# Substitutions in a nanobody against a DUF6877 protein

The target was a DUF6877 domain-containing protein, and the sequence used here may represent just one domain of it.

Target sequence: MKDGMERINQLLDEYDFPLNAIQMVRERLGDWFISGGKPTDGYVWQQARYLENLIRYGLAERKAVIE

Starting nanobody sequence: QVQLVESGGGLVQAGGSLRLSCAASGFTFSIDEVAWFRRAPGKEREFVAAIRWSDGRTFYTDSVKGRFTISRDHAKNTVSLQMNSLRPEDTAVYYCAALEMVLTRTELSYEYYWGQGTRVTVSA

Co-folded model of the target and the binder:
């Protein structure tokens, strides 16, 4: 992965997360980016890690194949 | 579309005050963060202050805390920056910026929108 934003989008493509979790990540990233943050920053990777932990603890489901 | 127009720049002596205004139009519900950035001559653009449009939460770079206040006006669709106790190092072109973040089922994407800037000069 080139940056944390790519990882986050990969996870969003593959899993269904609780709505409140995705909204929280959107809010955190919006505040980070408007204040001059970059997608390569560790904080963005931290958001990807948060989503990965939801998967680990069984709080996100793999998306069904759409075809 | 999204348009941002800054005003209120000018020449002021050190210790003085200025109030900048950013008139916004064309905002979508995916835009919830508005900020001021500045660029001093020969330097990179840097963050100054931001406000979350929906709830009014504010953020400041350390060098302006206690001197600058960002605020919003829903009725006028404006964001303002009150700059007090100005210093020569605050001399810069000040830009209004908005961040659009769009969340879909499979992607979170973002785009910045920028105004053209307003010049602030603080003389010693």
């Amino acid at each position: 992965m080139k940056d944390g934003m790519e990882r986050i989008n990969q996870l969003l493509d593959e899993y269904d997360f609780p709505l409140n979790a995705i909204q929280m990540v959107r809010e955190r990233l919006g505040d980070w980016f408007i204040s001059g943050g970059k997608p390569t920053d560790g904080y963005v990777w931290q958001q990807a890690r948060y989503l990965e932990n939801l998967i680990r603890y069984g709080l996100a489901e793999r998306k069904a194949v759409i075809e | 579309q999204v348009q941002l127009v800054e005003s209120g720049g000018g020449l002021v002596q050190a210790g003085g005050s200025l109030r900048l205004s950013c008139a916004a139009s064309g905002f979508t519900f995916s835009i919830d963060e508005v900020a001021w950035f500045r660029r001093a001559p020969g330097k990179e653009r840097e963050f100054v202050a931001a406000i979350r449009w929906s709830d009014g939460r504010t953020f400041y770079t350390d060098s302006v805390k206690g001197r600058f206040t960002i605020s919003r006006d829903h009725a006028k669709n404006t964001v303002s920056l009150q700059m007090n106790s100005l210093r020569p190092e605050d001399t810069a072109v000040y830009y209004c910026a908005a961040l659009e973040m769009v969340l879909t089922r499979t992607e979170l994407s973002y785009e910045y929108y920028w105004g053209q800037g307003t010049r602030v000069t603080v003389s010693a």

The site was mostly helical. It included the target's charged Arg26, Glu27 and Asp31, small Gly30, and hydrophobic Phe33 and Ile34, along with Asn9 and the loop residue Lys63. Numbering runs sequentially along each chain and follows no antibody scheme.

Each mutant was made from the best design so far, called the baseline, and compared with it. All structures and outcomes here are computed predictions, with no experimental test behind them.

1. Glu33Pro replaced a CDR1 glutamate that formed a salt bridge with target Arg26, rested against Gly30 and Ile34, and lay near the like-charged Asp31. The prediction was weaker binding than the baseline, so the mutant was dropped. Proline kept the contacts with target Gly30 and Ile34 but lost the salt bridge. That uncompensated charge loss, or proline's rigid backbone, may explain the cost.

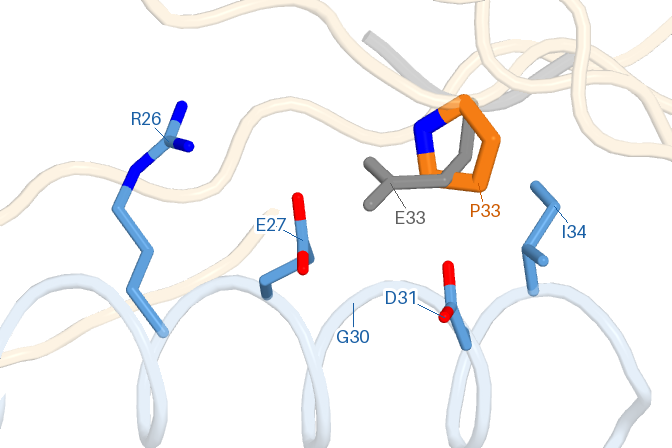
Glu33Pro is shown with the old side chain in gray, the new one in orange, and target Arg26, Glu27, Gly30, Asp31 and Ile34 in blue. Here and below, any dashes link polar atoms that lie close in one sampled model; a bond that most other predictions lack is treated as absent in the text.

2. Tyr112Leu changed a CDR3 tyrosine that lay against target Phe33 and hydrogen-bonded to its backbone. Binding was predicted to hold, and the baseline stayed. Leucine only grazed target Ile34, while binder Asp32 took over the salt bridge to target Arg26. The tyrosine's hydrogen bond appeared dispensable.

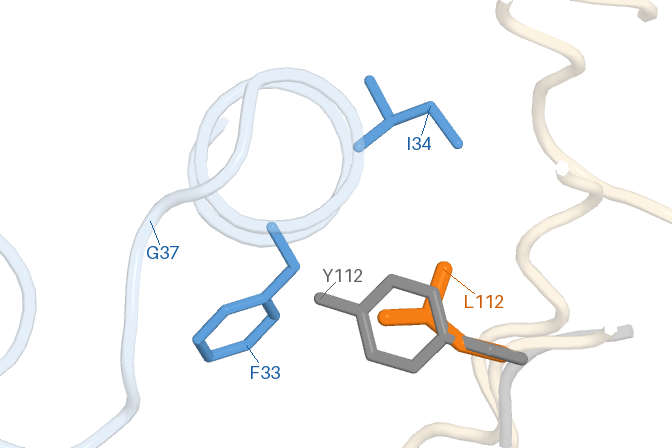
Tyr112Leu is shown with target Phe33, Ile34 and Gly37.

3. Ala97Tyr enlarged a CDR3 residue that had only faint contact with target Ile34. With this substitution, the modelled interaction was severely undermined. No reliable bound arrangement emerged, possibly because an aromatic ring could not fit in the space of a methyl group.

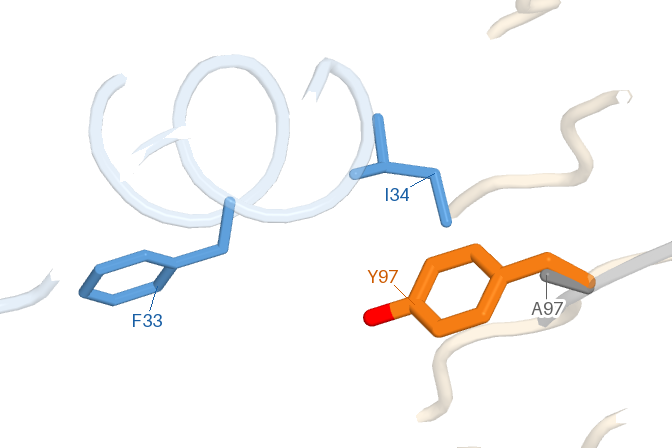
Ala97Tyr is laid onto the earlier design's pose beside target Phe33 and Ile34.

4. Thr106Gly removed a CDR3 side chain at the fringe of target Asn9, Leu12, Asp13 and Lys63. Predicted binding was essentially unchanged, and the baseline was retained. Glycine stayed loosely near the same residues, although binder Arg105 lost its backbone hydrogen bond to target Lys63. Threonine seemed to contribute little in this setting.

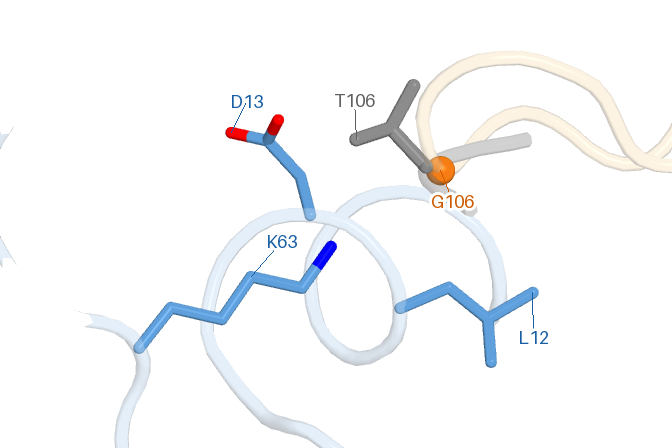
Thr106Gly is shown with target Leu12, Asp13 and Lys63.

5. Val34Met lengthened a CDR1 residue that scarcely reached target Ile34. Binding was predicted to improve, and this mutant became the baseline. Methionine hardly touched the target either, but its neighbors changed partners. Binder Asp32 replaced Glu33 in the salt bridge to target Arg26, binder Glu33 hydrogen-bonded to the backbone of target Asp31, and binder Ser30 lost its bond to target Arg26. The benefit was probably indirect, though a similar rearrangement had brought no gain with Tyr112Leu.

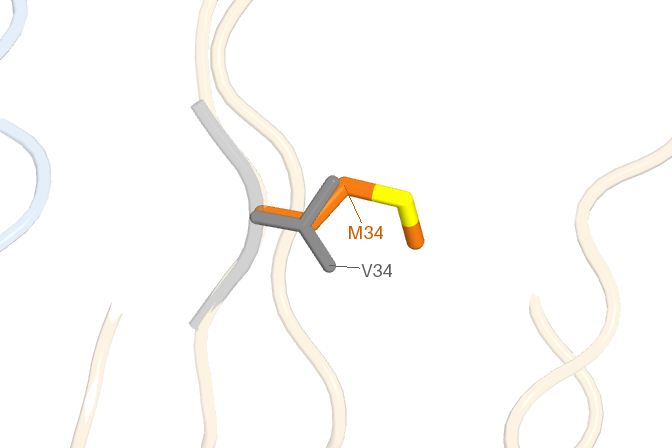
Val34Met is shown with no target residue close enough to draw.

6. Arg105Gly removed a CDR3 arginine that made a salt bridge with target Asp16 and a backbone hydrogen bond to the like-charged Lys63. The computed interaction was largely undisturbed, and the substitution was not kept. Glycine made no consistent contact, while binder Thr106 settled against target Leu12 and some contacts elsewhere lapsed. The arginine's attraction and repulsion may have roughly cancelled.

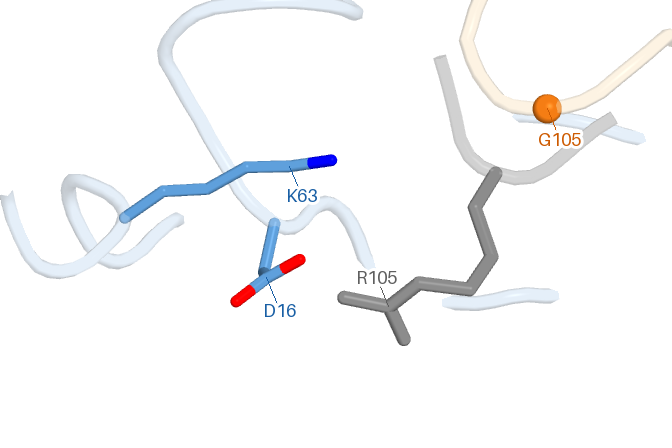
Arg105Gly is shown with target Asp16 and Lys63.

7. Leu99Asn put a polar amide in place of the CDR3 leucine covering target Gly30, Phe33 and Ile34. Predicted binding fell far below the baseline. The nanobody could not be placed with confidence. This nonpolar patch probably offered little to repay the cost of stripping water from an amide.

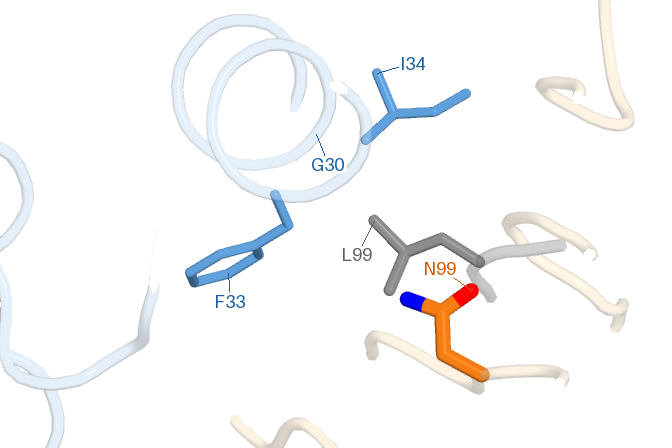
Leu99Asn is shown with target Gly30, Phe33 and Ile34.

8. Leu108Tyr altered a CDR3 leucine that leaned on target Arg26 and made a backbone hydrogen bond to Asn9. Binding was predicted to worsen sharply. There was no dependable structure to inspect, but the longer, rigid ring may have crowded this part of the site.

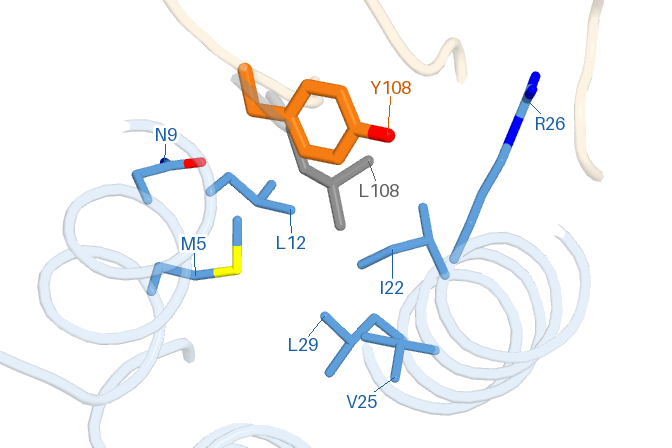
Leu108Tyr is laid onto the earlier design's pose among target Met5, Asn9, Leu12, Ile22, Val25, Arg26 and Leu29.

9. Met101Asp replaced a CDR3 methionine that stretched across target Arg26, Leu29 and Gly30 and made a backbone hydrogen bond to Arg26. Because of this change, the modelled interaction was badly undermined. The binding geometry became uncertain. Even with an arginine nearby, a short carboxylate was probably a poor substitute for a long nonpolar chain lying along the helix.

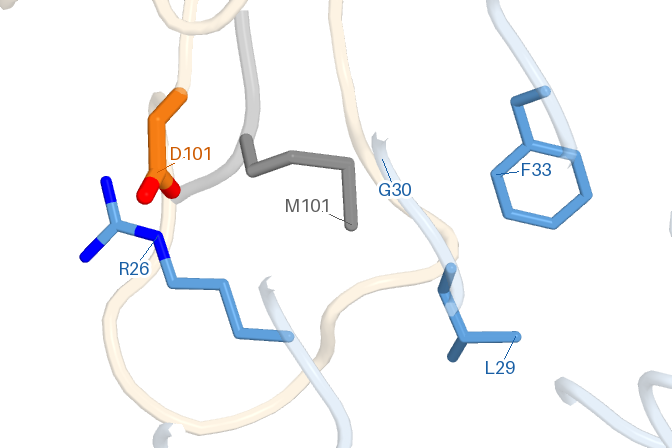
Met101Asp is laid onto the earlier design's pose beside target Arg26, Leu29, Gly30 and Phe33.

10. Leu99Val shortened the leucine that sat over target Gly30, Phe33 and Ile34. The prediction was much weaker binding than the baseline. Valine still met target Phe33 and Ile34 but no longer reached Gly30. Together with Leu99Asn, this suggested that the position needed leucine's shape as well as its hydrophobicity.

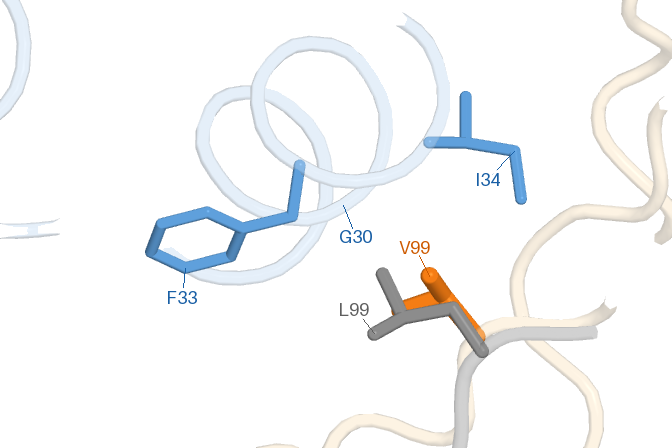
Leu99Val is shown with target Gly30, Phe33 and Ile34.

11. Leu108Ile moved the branch point of the leucine contacting target Asn9 and Arg26. Binding was expected to hold, and leucine stayed in the baseline. Isoleucine preserved both contacts and added target Leu12, while binder Arg52 lost its salt bridge to target Glu27. The position seemed to accept an aliphatic chain of equal size far more readily than tyrosine.

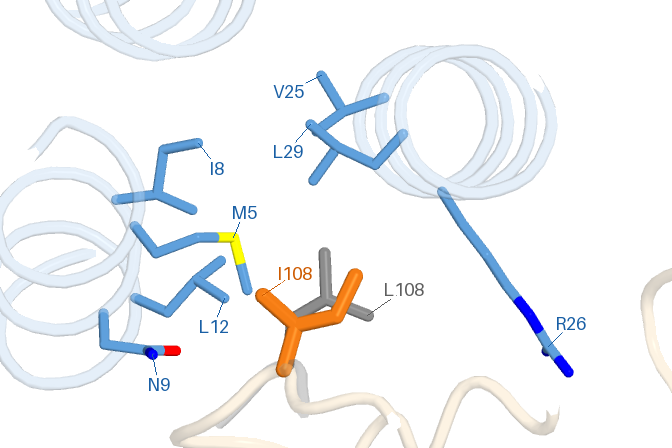
Leu108Ile is shown with target Met5, Ile8, Asn9, Leu12, Val25, Arg26 and Leu29.

12. Asp32Tyr replaced the CDR1 aspartate now paired with target Arg26. The substitution heavily undermined the computed interaction. No trustworthy placement was found. Losing the arginine's acidic partner was a likely cause, although tyrosine's bulk could also have contributed.

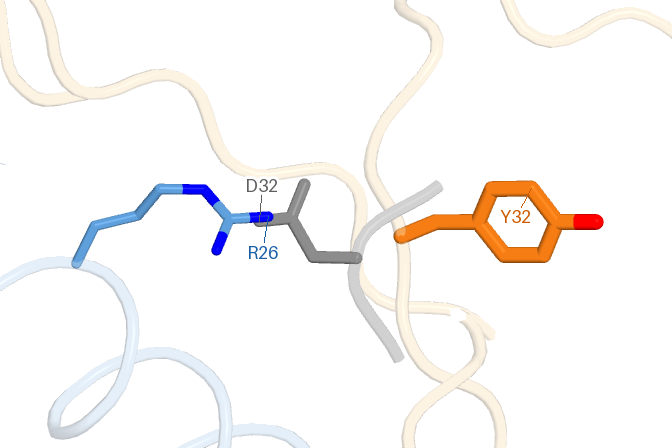
Asp32Tyr is shown with target Arg26.

13. Tyr112Ile changed the tyrosine that touched target Phe33 and hydrogen-bonded to its backbone. Predicted binding improved, making Val34Met+Tyr112Ile the baseline. Isoleucine stayed against target Phe33, and binder Tyr110 traded target Met5 for Pro39. Binder Glu33 and Leu99 lost touch with target Gly30 and Phe33, respectively. Isoleucine's branching may have suited the target's ring better than leucine's, though the two were tried on different baselines.

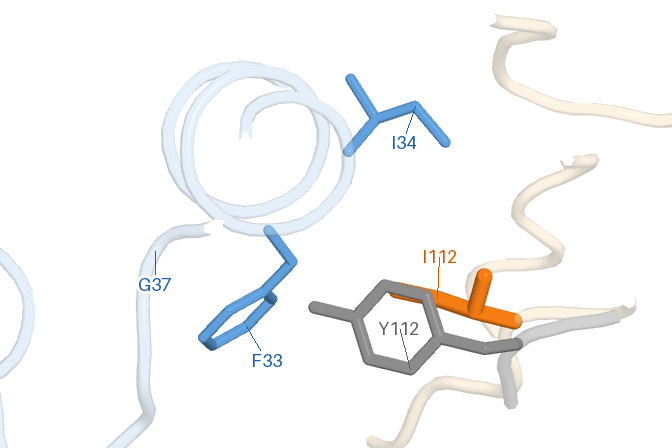
Tyr112Ile is shown with target Phe33, Ile34 and Gly37.

14. Ala35Val added bulk to a CDR1 alanine that sat against target Ile34. Binding was predicted to worsen greatly. Valine kept that contact, but binder Phe37, Phe47 and Phe59 lost theirs with target Gly36, Ser35 and Asp31, respectively. The larger side chain probably wedged this face away from the target, and new packing by binder Leu108 and Ile112 did not make up for it.

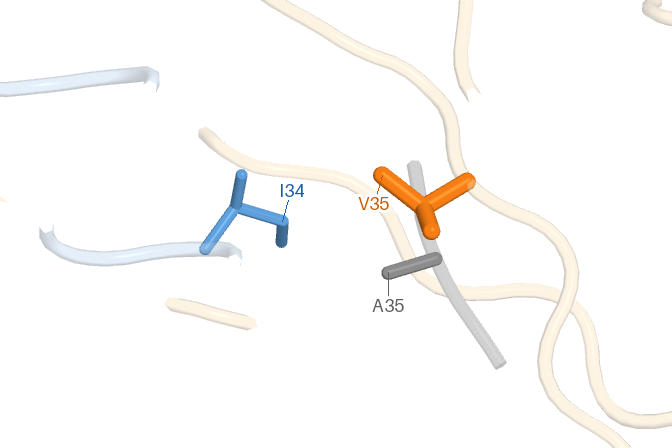
Ala35Val is shown with target Ile34.

15. Glu107Thr replaced a CDR3 glutamate that only brushed target Asn9 and Leu12. With threonine there, the modelled interaction was reinforced, and the substitution joined the baseline. The contacts were unchanged and did not explain the gain. One possibility was that removing a negative charge helped a loop lying near the target's acidic Asp13 and Asp16.

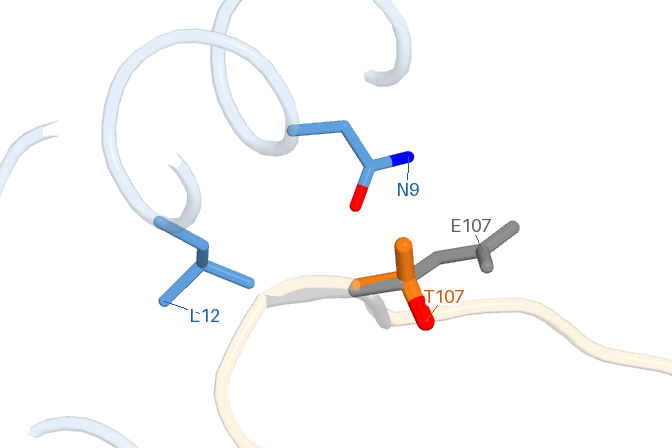
Glu107Thr is shown with target Asn9 and Leu12.

16. Thr106Gly came up again, now on a baseline in which the threonine rested on target Asp13. Predicted binding weakened, and threonine stayed. Glycine only skimmed target Asn9, Leu12 and Asp13. Binder Leu103 also lost target Ile22, and binder Arg105 lost its bond to target Lys63. The threonine's closer packing in this baseline may explain why a previously neutral substitution now had a cost.

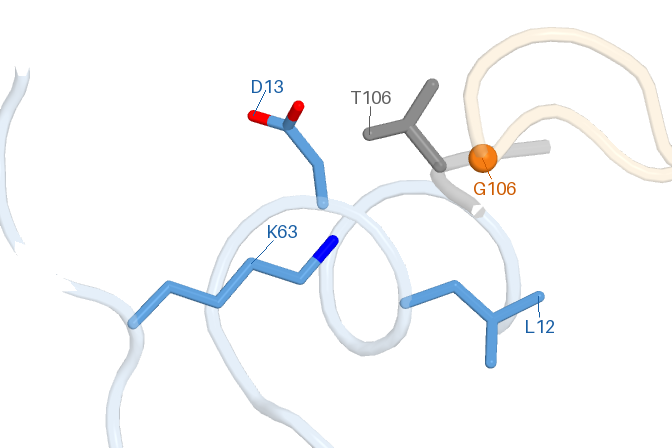
Thr106Gly is shown with target Leu12, Asp13 and Lys63.

17. Glu33His replaced the glutamate that now lay against target Asp31 and Ile34, hydrogen-bonding to the Asp31 backbone despite their like charges. Binding was predicted to hold, so the baseline stood. Histidine touched target Gly30, Asp31 and Ile34 and hydrogen-bonded to Asp31. With binder Asp32 serving target Arg26, this position apparently did not require a negative charge.

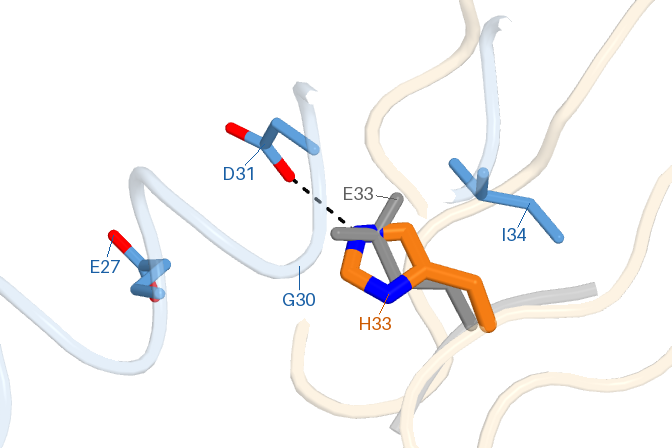
Glu33His is shown with target Glu27, Gly30, Asp31 and Ile34.

The best design overall was Val34Met+Glu107Thr+Tyr112Ile. Its predicted binding was far better than the starting nanobody's, and its interface was modelled with confidence.

Final sequence: QVQLVESGGGLVQAGGSLRLSCAASGFTFSIDEMAWFRRAPGKEREFVAAIRWSDGRTFYTDSVKGRFTISRDHAKNTVSLQMNSLRPEDTAVYYCAALEMVLTRTTLSYEIYWGQGTRVTVSA

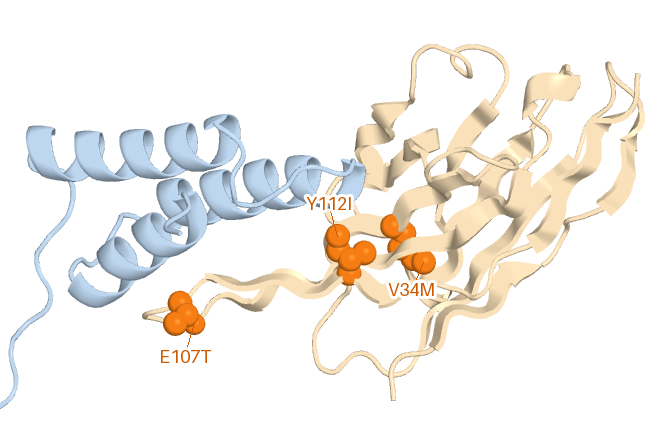
The whole final complex is shown with the target in pale blue, the binder in pale orange, and side chains that differ from the start as orange spheres.

Against this target, the predictions favored closely fitted nonpolar side chains along the helix from Arg26 to Ile34. On the binder, that meant leucine at 99, methionine at 101, leucine or isoleucine at 108, and isoleucine at 112. A small alanine at 35 appeared to let binder Phe37, Phe47 and Phe59 reach the surface.

They also favored an acidic partner for target Arg26, supplied in the end by binder Asp32. Methionine at binder position 34 and threonine at 107 helped with little direct contact, and threonine at 106 was preferred once it met target Asp13. Binder position 33 tolerated histidine, and 105 tolerated glycine.

The binder changes that the predictions argued against were extra bulk at 35 or 97, tyrosine at 32 or 108, proline at 33, a shorter or polar residue at 99, and a short acidic one at 101.